The target is the FKBP-type PPIase domain of FK506-binding protein 2 from Candida glabrata.

Target sequence: GDMVSVHYTGSLAENGKVFDSSLRRNEPIQFKLGAGQVIAGWEQGITGMCLGEKRTLHIPPELAYGSRGAGGVIPPNAVLDFDVELVDIA

Starting minibinder: SEEERLRRLQRLLFDVFEEAAAEVYHRMVEGGMNPKIVASMILFVVIEAGAKNLREARDVLRRHYEEHRGRMVEADRELHRVILRRLSELVREQ

Computed backbone of the complex, before any changes:
């Protein structure tokens, strides 16, 4: 239920191509944990992190964007790698 | 300097994308996608293409949209159209 702020860099596992990074704009993403606002792999991977903790998440497509993909950016059935850092809990 | 201009451009683009995400939020959440997250990824496409001004940013996004819209769900297409509309307005105001 907490509002969290997370810095991240996401890449496609298949080729290492970075598709998004909050660090490039120096602005973490803020969301409510447990509210379905992010892919399930993030919900599972970020739950239990301590403030300031860093993790690397390896997320299969069924916990990410599935066969649908997203925004013309995430291809179908993509496995995603994220480096995440929990920078604030509000 | 060019660095300062690029920072201002990226901040303006971020604001445009966030506002567009808010505008379509209810429709995309109902469709199972968070528009804030999708907008972030699209902004990254524009930034990584090296756009140096609003016109280039709009042109990059337009090309991305045209290339990929056939595989997008309607909520993704709506988000792109809202962003493109706003960028076109800003280009005309220059």
């Amino acid at each position: 239920g907490d509002m969290v702020s997370v810095h991240y860099t996401g890449s496609l596992a298949e080729n290492g191509k970075v598709f998004d990074s909050s660090l490039r704009r120096n602005e973490p993403i803020q969301f409510k944990l447990g509210a379905g606002q992010v892919i399930a792999g993030w919900e599972q991977g970020i739950t239990g992190m301590c403030l300031g903790e860093k993790r690397t998440l390896h997320i299969p497509p069924e916990l990410a964007y599935g066969s649908r993909g997203a925004g013309g950016v995430i291809p179908p059935n993509a496995v995603l790698d994220f480096d995440v850092e929990l920078v604030d809990i509000a | 300097s060019e660095e300062e201009r690029l920072r201002r451009l990226q901040r303006l683009l971020f604001d445009v994308f966030e506002e567009a995400a808010a505008e379509v939020y209810h429709r995309m959440v109902e469709g199972g996608m968070n528009p804030k997250i999708v907008a972030s990824m699209i902004l990254f496409v524009v930034i990584e293409a090296g756009a140096k001004n609003l016109r280039e940013a709009r042109d990059v996004l337009r090309r991305h949209y045209e290339e990929h819209r056939g595989r997008m769900v309607e909520a993704d297409r709506e988000l792109h159209r809202v962003i493109l509309r706003r960028l076109s307005e800003l280009v005309r105001e220059q």

All structures and binding changes described here are computed predictions, not measurements.

## Step 1: Ser40Asn and His68Pro

Judged against the starting binder, the Ser40Asn and His68Pro variant has a firmer predicted hold. Ser40, in helix 2, hydrogen-bonds to target Tyr8, Asp20 and Arg25; Asn40 simply rests against Arg25. Loop residue 68 leaves target Gly72, while binder His64 and Tyr65 gain hydrogen bonds to the target's Gly71–Gly72 backbone, which may compensate. Both replacements enter the working design.

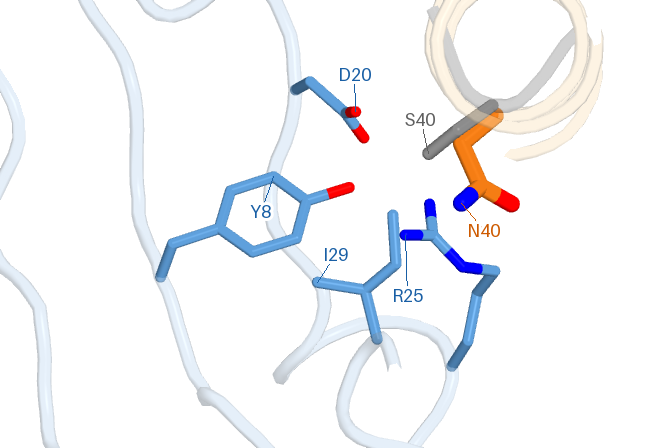
Ser40Asn, with the old side chain gray, the new one orange, and target Tyr8, Asp20, Arg25 and Ile29 blue. In every panel, a dashed line is a polar contact in that particular model; the text counts only contacts that most of the models share.

## Step 2: Val38Ile and Met41Glu

Next come Val38Ile and Met41Glu, both in helix 2. Predicted verdict: a loss. Ile38, like valine, only grazes the target. Met41 nestles among target Phe19, Asp20, Val73 and Ile74, whereas glutamate loses Phe19. A negative charge probably sits poorly among nonpolar groups and beside an aspartate.

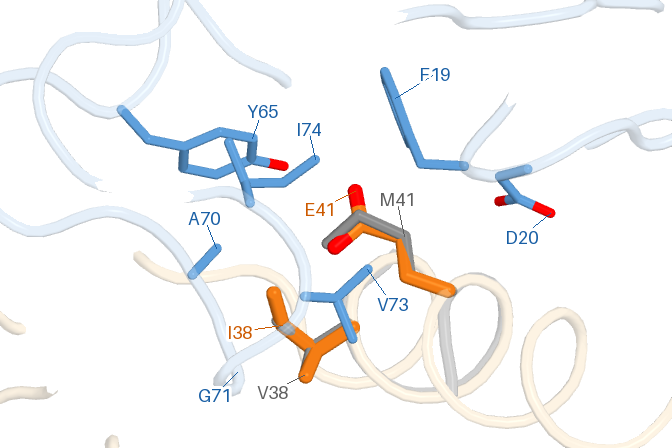
Met41Glu and Val38Ile near target Phe19, Asp20, Gly71, Val73 and Ile74.

## Step 3: Phe44Asp and Val45Tyr

The binder bearing Phe44Asp and Val45Tyr is predicted to stick far worse than the working design. Phe44, in helix 2, covers target Val18 through Ser21, plus Arg24. Aspartate forms salt bridges with target Arg24 and Arg25, but abandons Val18 and Phe19 and approaches the like-charged Asp20, plausibly a poor trade. Tyr45 finds no lasting contact.

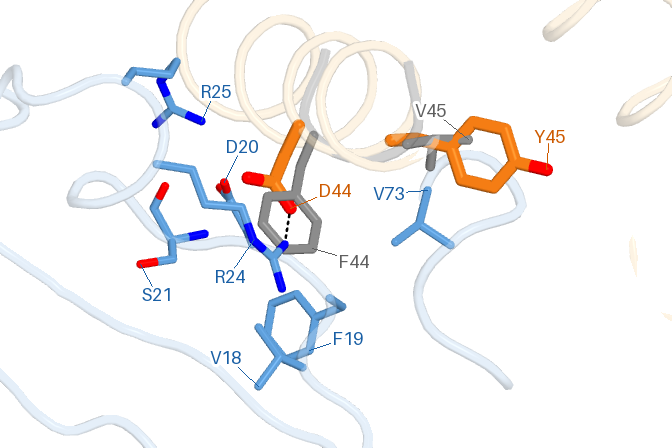
Phe44Asp and Val45Tyr near target Phe19, Asp20, Arg24, Arg25 and Val73.

## Step 4: Phe44Tyr and Glu48Tyr

Phe44Tyr with Glu48Tyr is flagged in the prediction as probably far looser than the working design. Tyr44 keeps most of the phenylalanine's contacts. One helical turn along, Tyr48 gives up the salt bridge to target Arg24 and supplies nothing in return, making it the likelier cause.

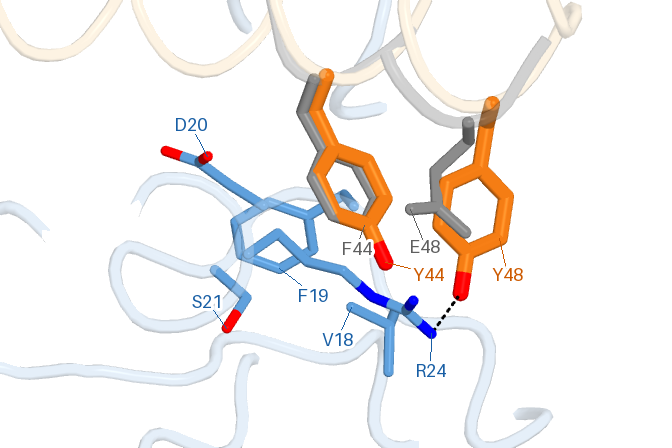
Phe44Tyr and Glu48Tyr beside target Val18 through Ser21 and Arg24.

## Step 5: Asn40Glu and Met41Trp

When Asn40Glu and Met41Trp are introduced, predicted binding declines sharply. The binder cannot be placed reliably, so its new contacts are unknown. Tryptophan may be too bulky for the methionine's site between target Phe19 and Ile74, though the added charge could also matter.

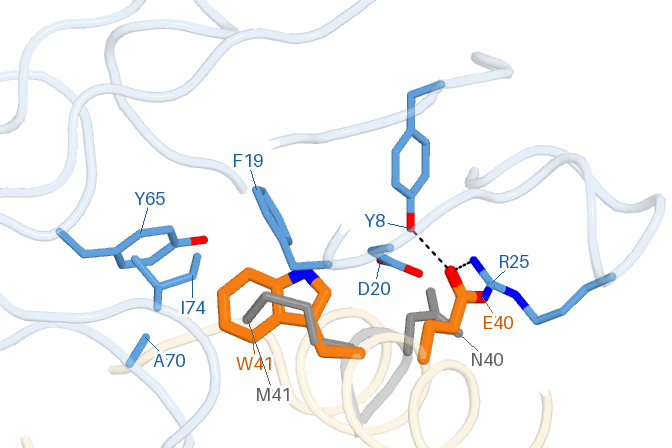
Met41Trp and Asn40Glu with target Tyr8, Phe19, Asp20, Arg25 and Ile74.

## Step 6: Gly31Trp and Met41Arg

Carrying Gly31Trp and Met41Arg, the modelled complex appears far less stable, and no dependable arrangement emerges. Arginine would bring charge into the methionine's largely nonpolar site. Gly31 has no regular target partner, but its loop may need glycine's flexibility.

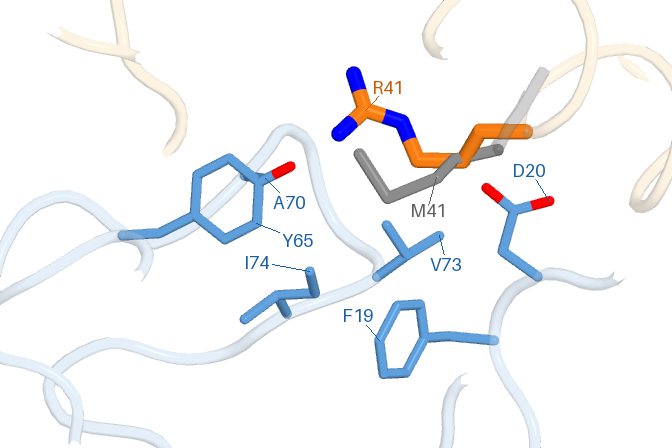
Met41Arg with target Phe19, Asp20, Val73 and Ile74.

## Step 7: Tyr25Asn and Met41Val

Against the working design, the Tyr25Asn and Met41Val variant has a looser predicted hold. Position 25, in helix 1, loses only a glancing touch on target Gly71. Val41 keeps target Val73 but falls short of Phe19, Asp20 and Ile74, suggesting that this site needs reach as well as hydrophobicity.

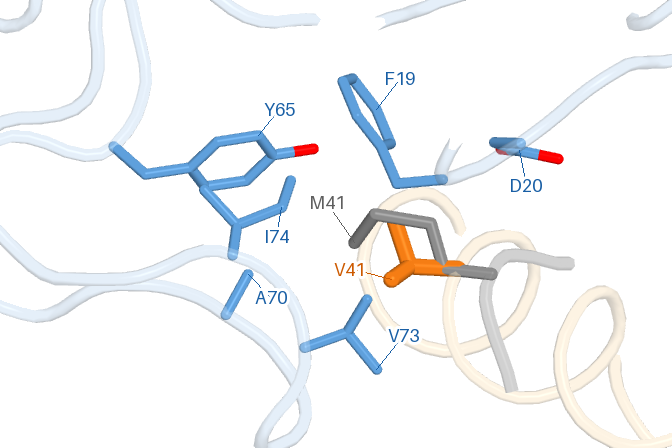
Met41Val among target Phe19, Asp20, Val73 and Ile74.

## Step 8: Met28Gly and Phe44His

For Met28Gly with Phe44His, the computed verdict is neutral. Position 28, in helix 1, stays off the interface. His44 still lies against target Val18, Phe19 and Asp20, and a new hydrogen bond to the Val18 backbone may offset losing Ser21 and Arg24. Neither replacement is kept.

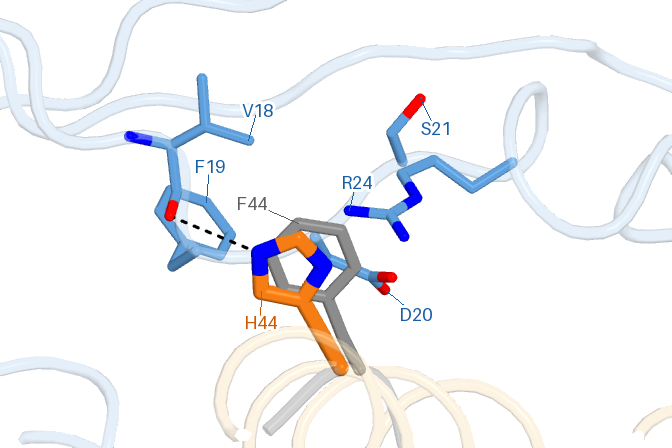
Phe44His beside target Val18 through Ser21 and Arg24.

## Step 9: Asn34Tyr and Lys36Ser

The binder bearing Asn34Tyr and Lys36Ser is expected to stick worse than the working design. In its loop, Tyr34 spreads over target Gln37, Val38, Ile39 and Tyr65 but forfeits a hydrogen bond to the Gln37 backbone. In helix 2, Ser36 loses lysine's contact with target Ile29 and its bond to the Gln30 backbone. Broader packing apparently cannot repay these losses.

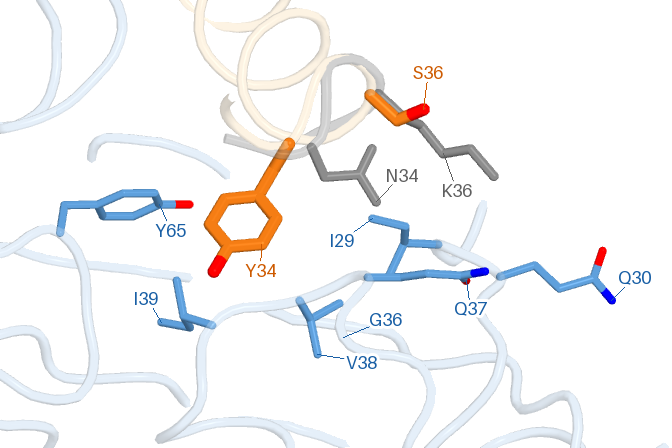
Asn34Tyr and Lys36Ser near target Ile29, Gln30, Gln37, Val38 and Tyr65.

## Step 10: Gly31Ile and Glu48Trp

Gly31Ile with Glu48Trp is modelled as probably much looser than the working design. No trustworthy placement is found, so contacts cannot explain the result. Tryptophan cannot reproduce the salt bridge to target Arg24, and isoleucine may strain the binder's loop.

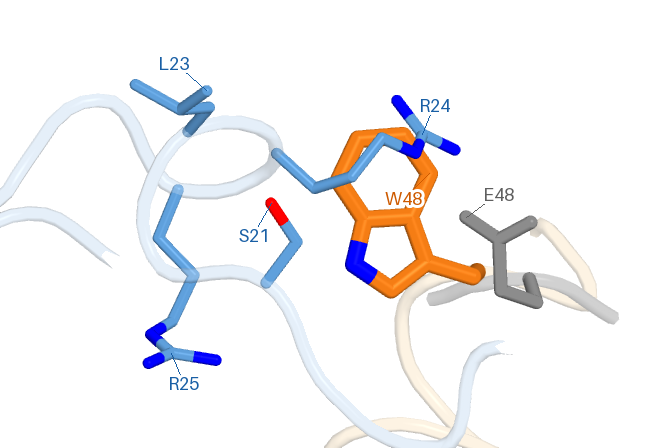
Glu48Trp laid onto the earlier design's pose, near target Ser21, Leu23, Arg24 and Arg25.

## Step 11: Phe44Tyr and His64Tyr

When Phe44Tyr and His64Tyr are introduced, predicted binding improves. Tyr44 preserves all the phenylalanine's contacts. Tyr64, in helix 3, retains the hydrogen bond to the target's Gly72 backbone and adds packing against Val73, a plausible source of the gain. Both are carried forward, and the result strengthens the suspicion that Glu48Tyr drove the loss in step 4.

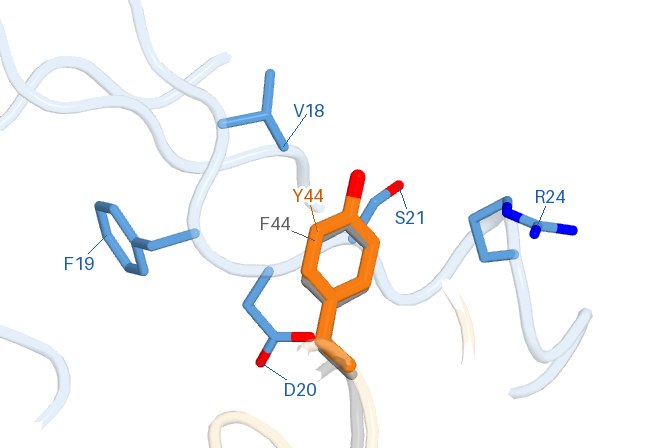
Phe44Tyr beside target Val18 through Ser21 and Arg24.

## Step 12: Arg7Asn and Met41Phe

Carrying Arg7Asn and Met41Phe, the modelled complex appears much less stable than the working design. Position 7, in helix 1, has no steady partner on the target either way. Phe41 keeps the methionine's neighbours and adds target Tyr65 and Ala70, so its contacts alone do not explain the drop. A rigid ring may fit less comfortably than a flexible chain.

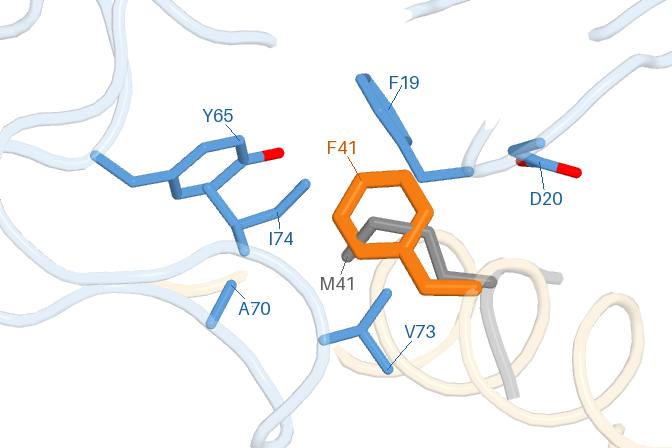
Met41Phe among target Phe19, Tyr65, Ala70, Val73 and Ile74.

## Step 13: Glu48Gln and Arg71Tyr

With Glu48Gln and Arg71Tyr, the predicted hold is far looser than the working design's. Loop residue Tyr71 gains packing against target Gly72, Pro75 and Pro76. Gln48 still hydrogen-bonds to target Arg24 but cannot form a salt bridge. Because glutamine nearly matches glutamate in shape, charge seems important here, although the tyrosine could share the blame.

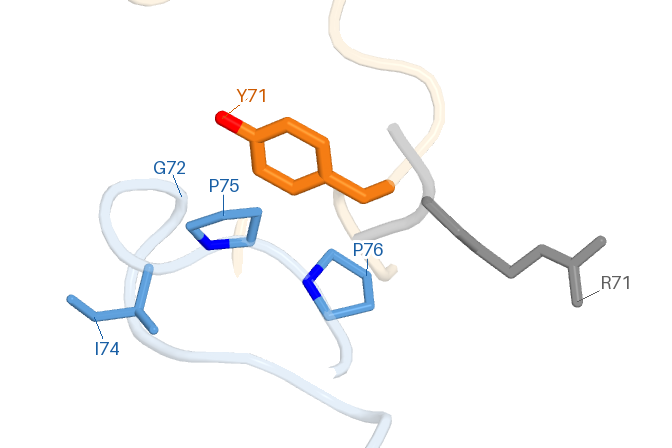
Arg71Tyr near target Gly72, Ile74, Pro75 and Pro76.

## Step 14: Met41Phe and Glu48Tyr

This step pairs Met41Phe with Glu48Tyr. Predicted verdict: a large loss. The binder's position becomes uncertain, leaving no new contacts to interpret. Both replacements have appeared in weaker variants, and together they remove the flexible methionine and the charge partner of target Arg24.

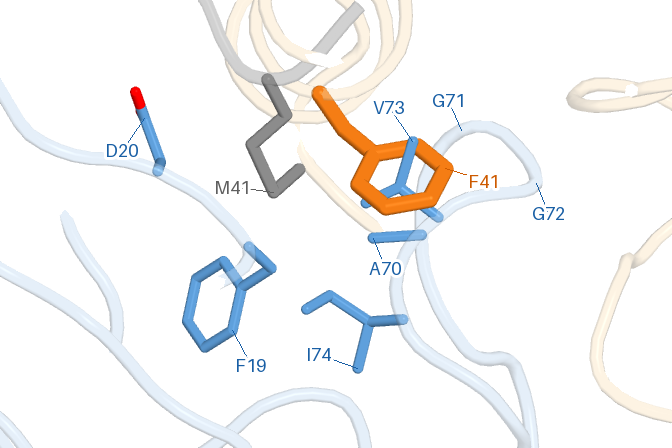
Met41Phe laid onto the earlier design's pose, near target Phe19, Asp20, Val73 and Ile74.

## Step 15: Val29Gly and His80Trp

The binder bearing Val29Gly and His80Trp is predicted to stick better than the working design. Loop position 29 remains off the interface, and Trp80, in helix 4, hydrogen-bonds to the target's Gly71 backbone just as histidine does. These contacts do not explain the gain. The binder may settle differently, since its Met41 now reaches target Ala70 and its Ile47 reaches target Arg24. Both replacements are kept.

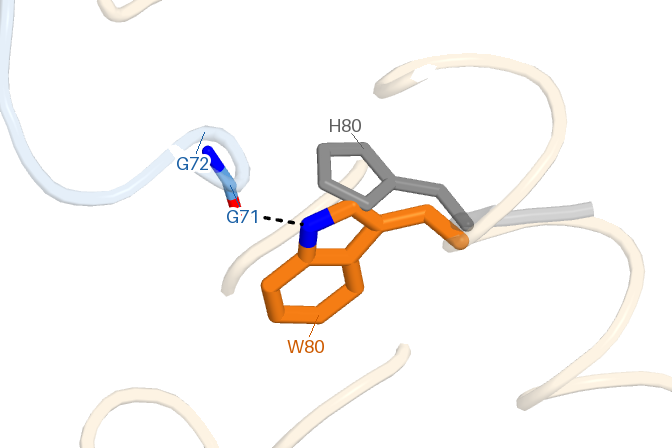
His80Trp beside target Gly71 and Gly72.

## Step 16: Glu30Trp and Lys36Met

The prediction flags Glu30Trp with Lys36Met as probably looser than the working design. Loop residue 30 exchanges a salt bridge with target Arg68 for simple packing. Met36 leaves target Ile29 and lacks the amino group needed to bond to the Gln30 backbone. Either lost polar link could contribute.

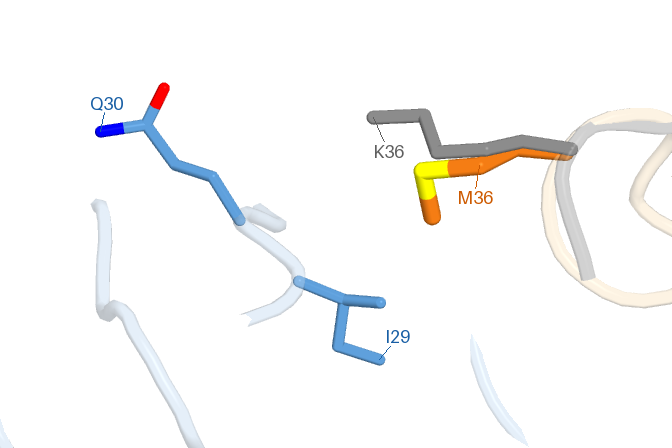
Lys36Met beside target Ile29 and Gln30.

## Step 17: Glu30Gln and Tyr44Asn

When Glu30Gln and Tyr44Asn are introduced, predicted binding holds steady. Gln30 replaces the salt bridge to target Arg68 with a hydrogen bond. Asn44 covers less surface than tyrosine but hydrogen-bonds to target Arg24 and the Phe19 backbone, so a ring seems dispensable if polar bonds compensate. The working design is unchanged.

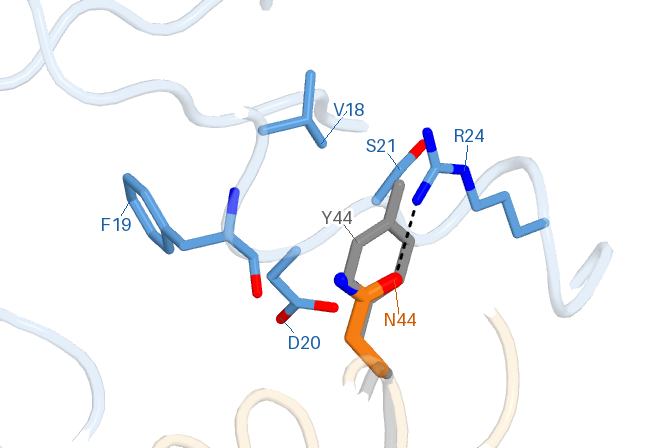
Tyr44Asn beside target Val18 through Ser21 and Arg24.

## Step 18: Tyr25Arg and Asp76His

Carrying Tyr25Arg and Asp76His, the modelled complex appears far less stable. His76, in helix 4, keeps the bond to the target's Gly71 backbone but loses the salt bridge with Arg68. Arg25 sheds the tyrosine's faint contacts with those same residues. Both replacements make the binder more positive, which probably suits the target's arginine poorly.

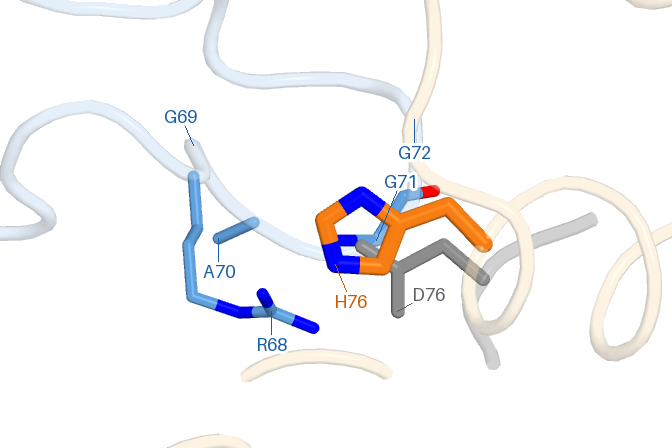
Asp76His beside target Arg68 through Gly72.

## Step 19: Tyr44Gln and Glu48Ile

Judged against the working design, the Tyr44Gln and Glu48Ile variant has a much looser predicted hold. Gln44 touches only target Phe19 and Asp20, without the hydrogen bonds that asparagine makes. Ile48 loses the salt bridge, and binder Ile47 also slips off target Arg24. Releasing that arginine likely accounts for much of the decline.

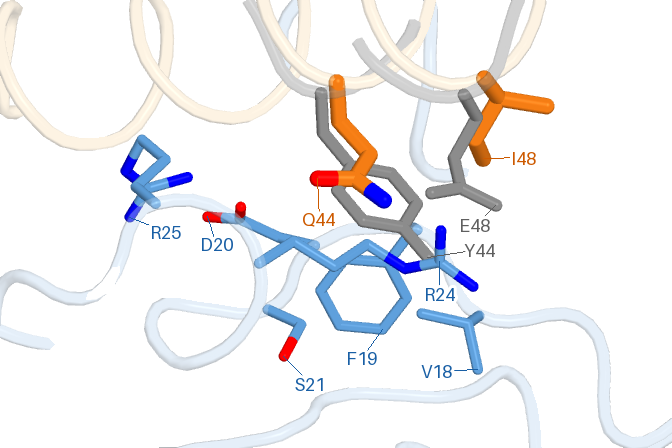
Tyr44Gln and Glu48Ile near target Val18, Phe19, Asp20 and Arg24.

## The final design

The best design comes from step 15 and is predicted to bind far better than the start, with a confidently modelled interface. It carries Val29Gly, Ser40Asn, Phe44Tyr, His64Tyr, His68Pro and His80Trp.

Final sequence: SEEERLRRLQRLLFDVFEEAAAEVYHRMGEGGMNPKIVANMILYVVIEAGAKNLREARDVLRRYYEEPRGRMVEADRELWRVILRRLSELVREQ

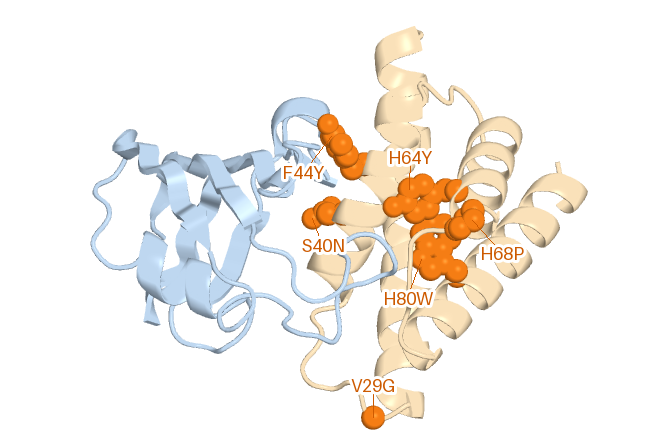
The final complex, with the target pale blue, the binder pale orange and side chains that differ from the start as orange spheres.

## What this target wants

Because the replacements come in pairs, individual preferences are inferences. In binder helix 2, the predictions favor a flexible, nonpolar methionine at 41, reaching target Phe19, Val73 and Ile74, and a glutamate at 48, paired with target Arg24. Every variant altering either fares worse. Position 44 is more tolerant, accepting an aromatic ring or a hydrogen-bonding asparagine over target Phe19 and Asp20.

Along the target's Arg68–Val73 loop, the predictions favor aspartate at binder position 76 and aromatic hydrogen-bond donors at 64 and 80. They also favor keeping binder Asn34 and Lys36, which bond to the target's backbone.

They argue against charged, short or bulky aromatic residues at 41, an acid at 44, and removing the negative charge at 48 or 76, even when the variant gains packing elsewhere.